# Designing a minibinder against a cyanobacterial DUF433 protein

Much of this site on a DUF433 domain-containing protein from Cyanobacteriota is helical, with leucines interspersed among arginines and lysines. A binder therefore faces a chemical problem: how to cover greasy side chains while accommodating the charges right beside them.

The target sequence is: MSLMSAPAKFHATSPPLRWDEAGGIRIGSSRVTLDSLLATYHNGSTPEEIAIQYPVLHLEDIYSAIAYYLNHRQEIDNYLEQRNQKAQQLRQQLTQKHNLVELRQRLLTRQSQKESGQNAPSK

The starting design, a 94-residue minibinder, is: MSEKERELLEFLEDVTDMPDPGEAFLELAKSKIGRSLLFDLLFEVFAKPIKGDREMQKELFRIKMEFDDNIDDPEKVKEAFNRFVELYKKKRSR

Predicted starting complex, target first:
């Protein structure tokens, strides 16, 4: 007969991480992304400093998210790199200089039409 | 500062100088995924220089929450982005 081990074993706890609809990872019940949390952490902030700066985050969720990262480094680093690459590609496409000039003109024209009413197409 | 960071700051300056930066952002980033990706880049590059400014960090965080919570509502995304630009202008003037 095996004696029952200690009444409780250490239980695996799910990290406080969830996917959002845009393919990002969110922390706890908040809208703070894992991306932002880890950027702050890598910039040298302690979990306690992060909790002060982001009061919506519970300290336990901050520690748990960081611990999950440290235990799943390859997977999370790949996720961060892919999001960064997509964002940089999108930014580069969108910031071509002639596109911004044309966008500025459209917005100025739209603003002028709002202030004076739409010009009638009658000549 | 890296070349990537410099390019992001140039992008932020260009959008900041638009007549309606929030509307410009919506027209540049038409999808929810695109808006989320671009805002996260801008958040990262701006959050670094204000690390020691508690009041700006609180406001930046509030703006991030409003942006993310309202990603499906273009008018609220526009309003959140306009607040982000105003916060950036405030930092720039210091």

All structures and effects described here are computed predictions, not measurements. Each trial mutates the current lead, the best design so far, and is compared with it.

## Helix 3 and its neighbors

Trial 1 changes the binder's Ile33 to Glu and Gln57 to Glu. Ile33 rests against target Ala22, while Gln57 only grazes target Gln53. In the prediction, the pair neither helps nor hurts binding. Glu33 still reaches Ala22 and Glu57 finds no steady partner, so neither new charge appears to be put to use. The starting design stays.

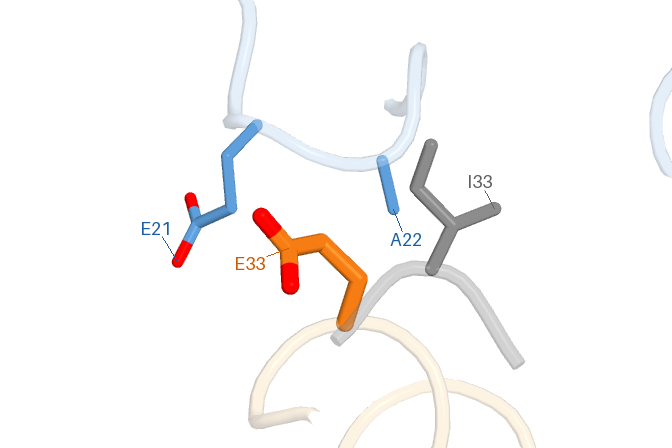
Ile33 to Glu near target Glu21 and Ala22, with the old side chain gray, the new one orange and target residues blue. Throughout, dashed lines are the polar contacts of just the one model drawn; the description keeps to bonds found in a majority of the models.

Trial 2 takes binder Glu7, which forms a salt bridge with target Arg91 from helix 1, to Lys. The predicted effect is neutral, and the lead is unchanged. Lys7 hardly meets Arg91. Since even reversing the charge is tolerated, this salt bridge probably contributes little.

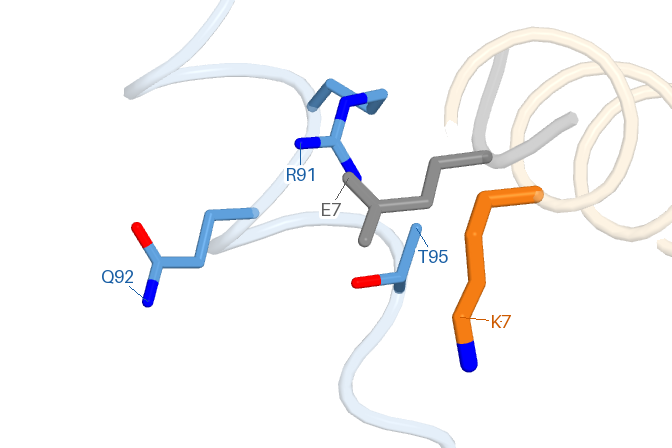
Glu7 to Lys beside target Arg91, Gln92 and Thr95.

Trial 3 changes binder Gly34, in faint contact with target Leu90, to Ala. Modelled binding is stronger, and this variant becomes the current lead. Ala34 only brushes Leu90 too, so contacts do not explain the gain. Alanine favors a helix more than glycine does and may steady helix 3.

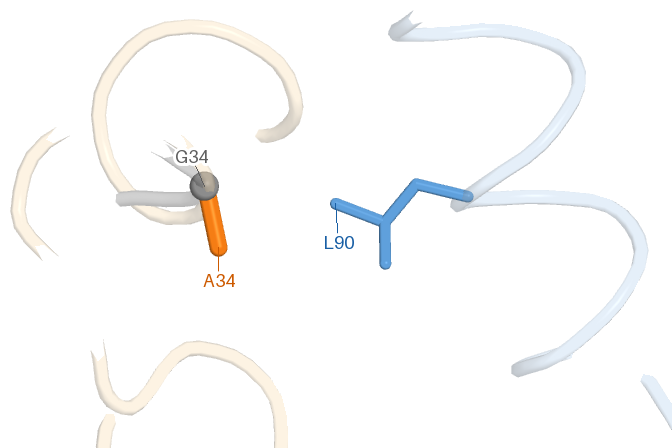
Gly34 to Ala next to target Leu90.

Trial 4 combines Asp14 to Ala with Leu37 to Lys. The binder's Asp14 lies against target Leu100, and Leu37 against target Arg83, Lys86 and Ala87. This binder should bind far less tightly than the current lead. Ala14 nearly loses Leu100. Lys37 gains a salt bridge to target Asp35 but brings positive charge close to Arg83, whose salt bridge with binder Asp40 disappears. Lost packing and repulsion are both plausible causes, and the trial cannot separate them.

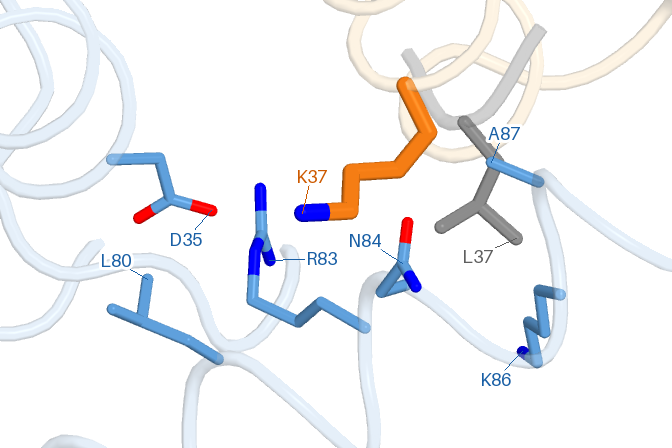
Leu37 to Lys among target Asp35, Arg83, Lys86 and Ala87.

Trial 5 changes binder Leu38, which sits against target Arg91 and Leu94, to Trp. The mutation probably impairs binding. Trp38 keeps both partners and adds Leu90, so the contacts offer no clear explanation. The rigid ring may simply fit less comfortably than leucine.

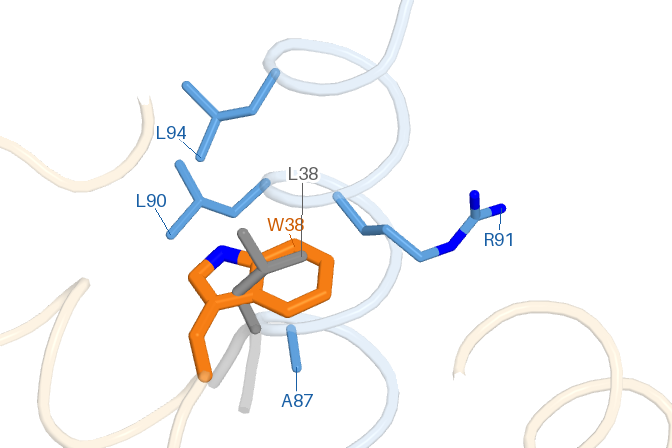
Leu38 to Trp against target Leu90, Arg91 and Leu94.

## The leucine patch and its arginine rim

Trial 6 shortens binder Leu28 to Ala. This helix 2 leucine touches three target leucines, Leu94, Leu100 and Leu103. The change is predicted to hurt binding badly. Ala28 reaches only Leu94, suggesting that the position needs a nonpolar side chain long enough to span the patch.

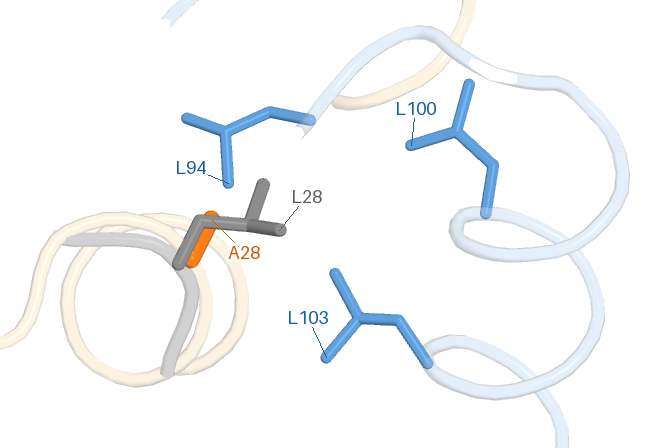
Leu28 to Ala facing target Leu94, Leu100 and Leu103.

Trial 7 changes binder Met18 to Tyr. From the loop after helix 1, the methionine nestles among target Leu100, Leu103, Arg104 and Leu107. The computed effect on binding is unfavorable. Tyr18 retains only Leu103 and Leu107, and binder Asp14 loses Leu100. A flexible, nonpolar chain likely follows this surface better than a flat ring with a polar tip.

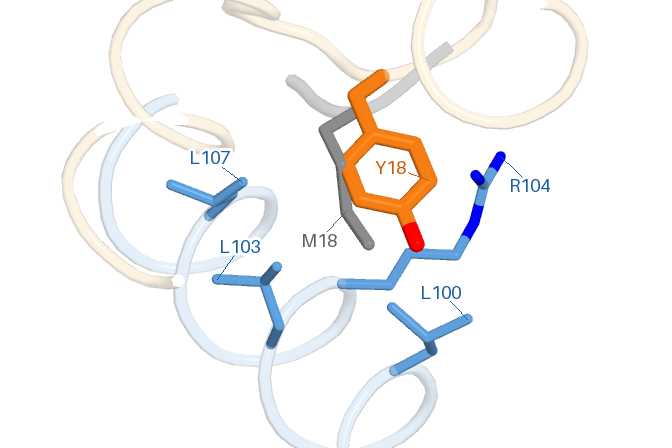
Met18 to Tyr among target Leu100, Leu103, Arg104 and Leu107.

Trial 8 pairs Glu27 to Lys with Gln57 to Asn. Binder Glu27 lies on target Leu103 and forms salt bridges with Arg106 and Arg110, whereas Gln57 skims target Gln53. Predicted binding is weaker than the current lead's. Lys27 keeps Leu103 but neither bridge, and binder Glu23 also loses its bridge to Arg110. Asn57 still just skims Gln53. The charge reversal is the likelier cause, though it is not tested alone.

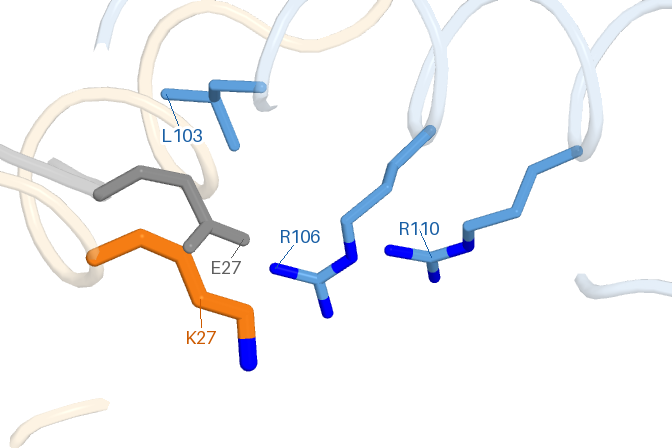
Glu27 to Lys near target Leu103, Arg106 and Arg110.

Trial 9 changes the same Glu27 to Val, with no accompanying mutation. This binder is expected to hold the target less tightly than the current lead. Val27 touches Leu103 but cannot pair with either arginine. With both a neutral and a positive replacement, preserving that packing is not enough, which suggests the carboxylate itself matters.

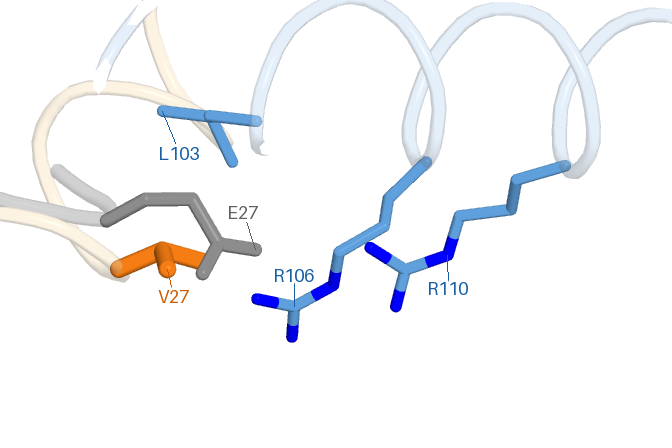
Glu27 to Val near target Leu103, Arg106 and Arg110.

Trial 10 combines Glu7 to Lys with Met18 to Lys, altering the binder's partner for target Arg91 and its contact with Leu100, Leu103, Arg104 and Leu107. The pair probably impairs binding severely. The complex cannot be modelled with confidence, so no new contacts can be described. Because Glu7 to Lys alone is neutral, suspicion falls on Lys18, which would put a positive charge among leucines and beside an arginine.

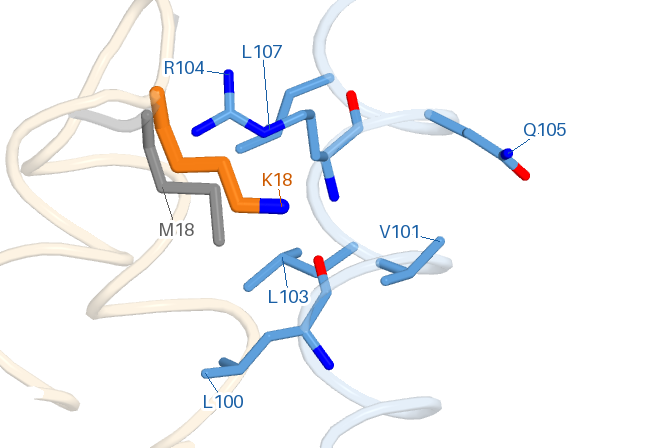
Met18 to Lys, laid onto the earlier design's pose, with target Leu100, Leu103, Arg104 and Leu107.

## The face around target Ala39 and Tyr54

Trial 11 changes Ala47 to Leu and Phe61 to Ile. Binder Ala47, on helix 3, has no lasting target contact, and Phe61, on helix 4, leans on target Tyr54. Together they are predicted to help binding greatly, giving a new current lead. Leu47 packs against target Ala39 and Asn43, with a backbone hydrogen bond to Asn43. Ile61 touches Gln53 as well as Tyr54, and binder Glu44 now meets Ala39. Broader coverage of this face is a reasonable explanation, but neither mutation can be credited separately.

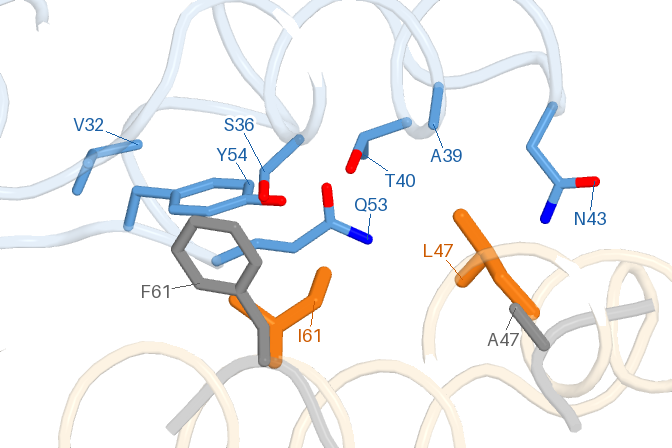
Phe61 to Ile and Ala47 to Leu, with target Ala39, Asn43, Gln53 and Tyr54.

## Around target Arg83 and Arg104

Trial 12 changes Lys4 to Glu and Ser36 to Asp. Binder Lys4 makes only glancing contact with target Gln88, as does Ser36 with target Arg83. The computed effect is favorable, and both mutations are carried forward. Glu4 settles against Gln88, while Asp36 forms salt bridges with target Arg26 and Arg83. Those bridges may outweigh repulsion from nearby target Asp20, although the gain belongs to the pair of mutations.

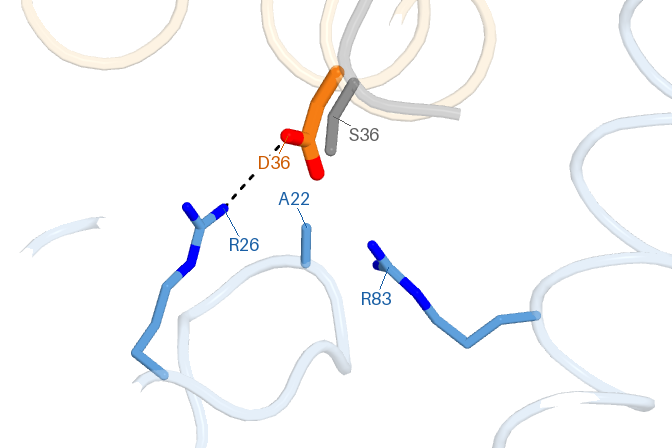
Ser36 to Asp with target Ala22, Arg26 and Arg83.

Trial 13 tries Ile33 to Glu alongside Asp53 to Asn. Binder Ile33 now only grazes target Ala22, and Asp53, in a loop, has no steady target partner. Modelled binding is far weaker than the current lead's. Glu33 packs against Ala22 and gains a salt bridge to target Lys86, Asn53 remains unengaged, and binder Leu37 loses target Leu90. These contacts hardly account for so large a drop. Glu33 is also part of the neutral pair in trial 1, so the cause may be Asn53 or the changed background.

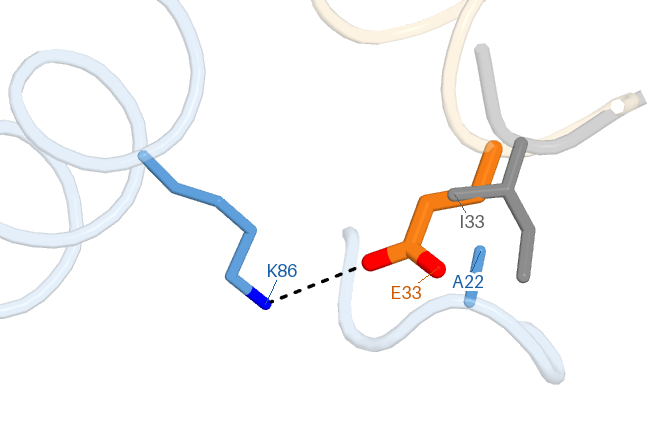
Ile33 to Glu near target Ala22 and Lys86.

Trial 14 changes Asp17 to Ser and Lys30 to Glu. Binder Asp17 has a backbone hydrogen bond with target Arg104, while Lys30 makes no consistent contact. This binder should bind about as tightly as the current lead, which stays. Ser17 preserves the backbone bond and Glu30 just reaches target His98, so little seems to be gained or lost.

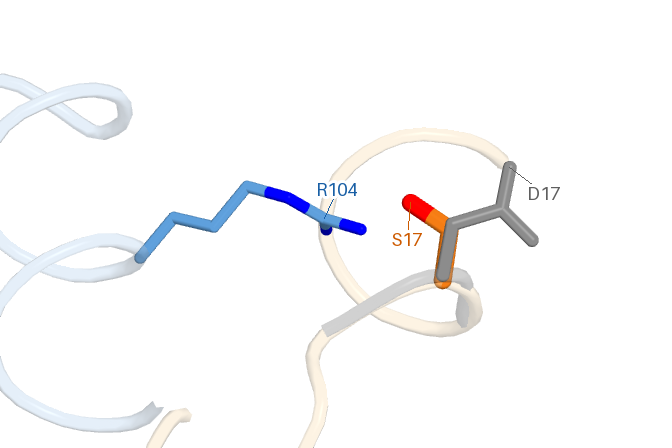
Asp17 to Ser beside target Arg104.

Trial 15 changes binder Leu37, now against target Lys86, Ala87 and Leu90, to Tyr. This probably makes no difference to binding and is not kept. Tyr37 holds all three contacts and adds Arg83. The position appears to have room for an uncharged ring without rewarding the extra bulk.

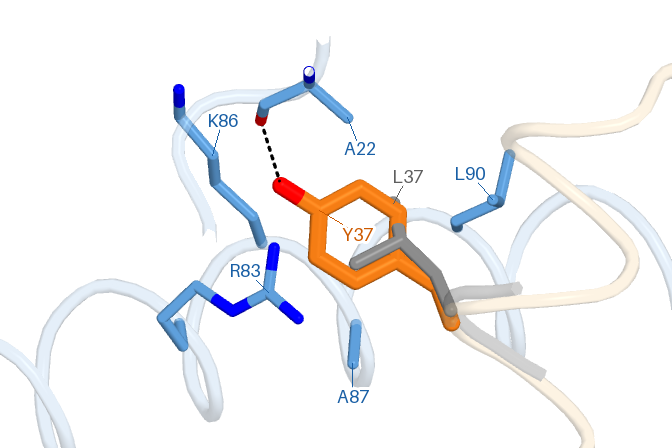
Leu37 to Tyr against target Arg83, Lys86, Ala87 and Leu90.

Trial 16 tests Asp17 to Ser alone, at the binder's backbone link to target Arg104. It is predicted neither to help nor to hurt binding, and the lead stands. Ser17 still hydrogen bonds to Arg104. Unlike position 27, this position seems not to need an acid, despite having an arginine neighbor.

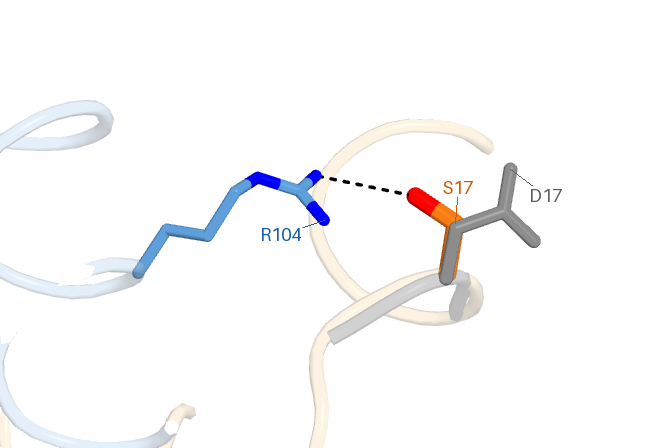
Asp17 to Ser with target Arg104.

## The two nonpolar contact zones

Trial 17 changes Phe43 to Trp and Lys48 to Arg. Binder Phe43 rests on target Ser36, and Lys48 brushes target Asn43. The computed effect is strongly unfavorable. Trp43 extends to target Ala39, while Arg48 remains marginal. Meanwhile, binder Glu44 loses Ala39, Leu47 loses its backbone bond to Asn43, and Gln57 loses a hydrogen bond to target Gln53. The larger ring may crowd its neighbors, though Arg48 could contribute.

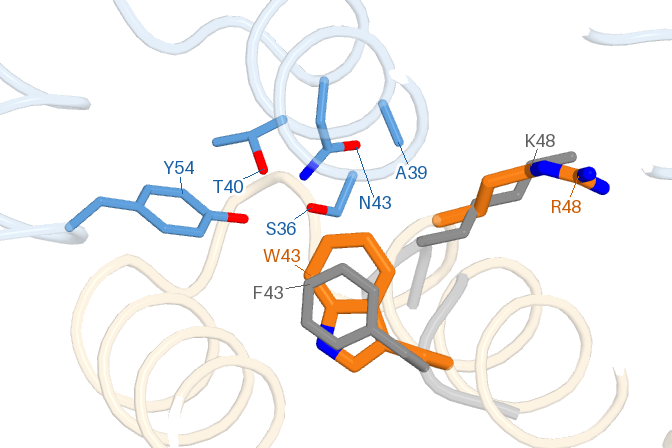
Phe43 to Trp and Lys48 to Arg, with target Ser36, Ala39 and Asn43.

Trial 18 changes Leu28 to Glu and Arg54 to Leu. Binder Leu28 covers target Leu100 and Leu103, and Arg54 forms a salt bridge with target Glu49. Predicted binding is far weaker than the current lead's, and no reliable arrangement of the complex emerges. A charge on the leucine patch would be costly, consistent with the loss seen for Ala28, but removing the salt bridge may also matter.

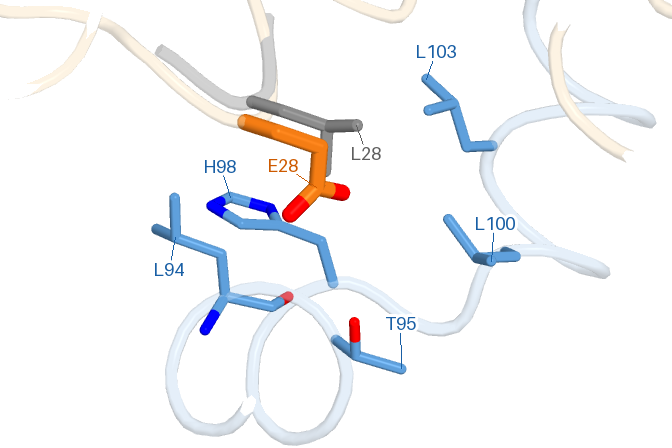
Leu28 to Glu, laid onto the earlier design's pose, with target Leu94, Leu100 and Leu103.

## What this target wants

The best design is the one from trial 12, carrying Lys4 to Glu, Gly34 to Ala, Ser36 to Asp, Ala47 to Leu and Phe61 to Ile. Its interface is modelled with confidence, and it is predicted to bind far better than the starting design.

Its sequence is: MSEEERELLEFLEDVTDMPDPGEAFLELAKSKIARDLLFDLLFEVFLKPIKGDREMQKELIRIKMEFDDNIDDPEKVKEAFNRFVELYKKKRSR

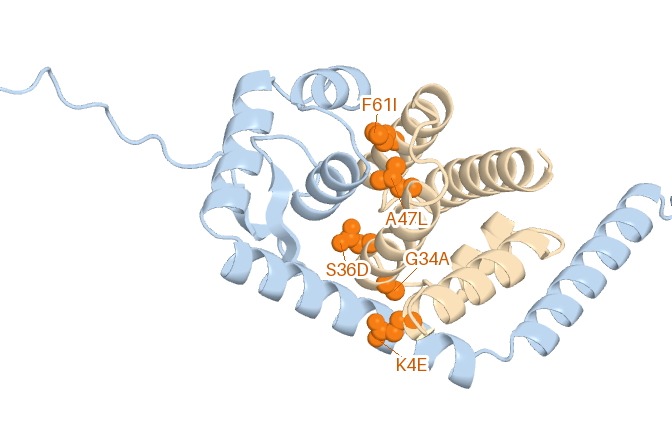
The final complex, with the target pale blue, the binder pale orange and side chains that differ from the start as orange spheres.

The predictions favor nonpolar side chains of the right size on the target's leucines: binder Met18 and Leu28 over Leu100 and Leu103, and Leu38 against Leu94. They also favor Ala34 within helix 3, and Leu47 together with Ile61 on the face running from target Ala39 to Tyr54.

Acids appear most useful where they can reach two arginines. Binder Glu27 pairs with target Arg106 and Arg110, and Asp36, introduced with Glu4, pairs with Arg26 and Arg83. Binder positions 7 and 17 are more forgiving, and position 37 accepts Leu or Tyr.

The predictions argue against shrinking binder Leu28, removing the acid at 27, or placing large rings at 18 and 38. Charges at 18, 28 and 37, and Trp at 43, also look risky, though each is tested only alongside another mutation. Throughout, fit and chemical match seem to matter more than simply touching more of the target.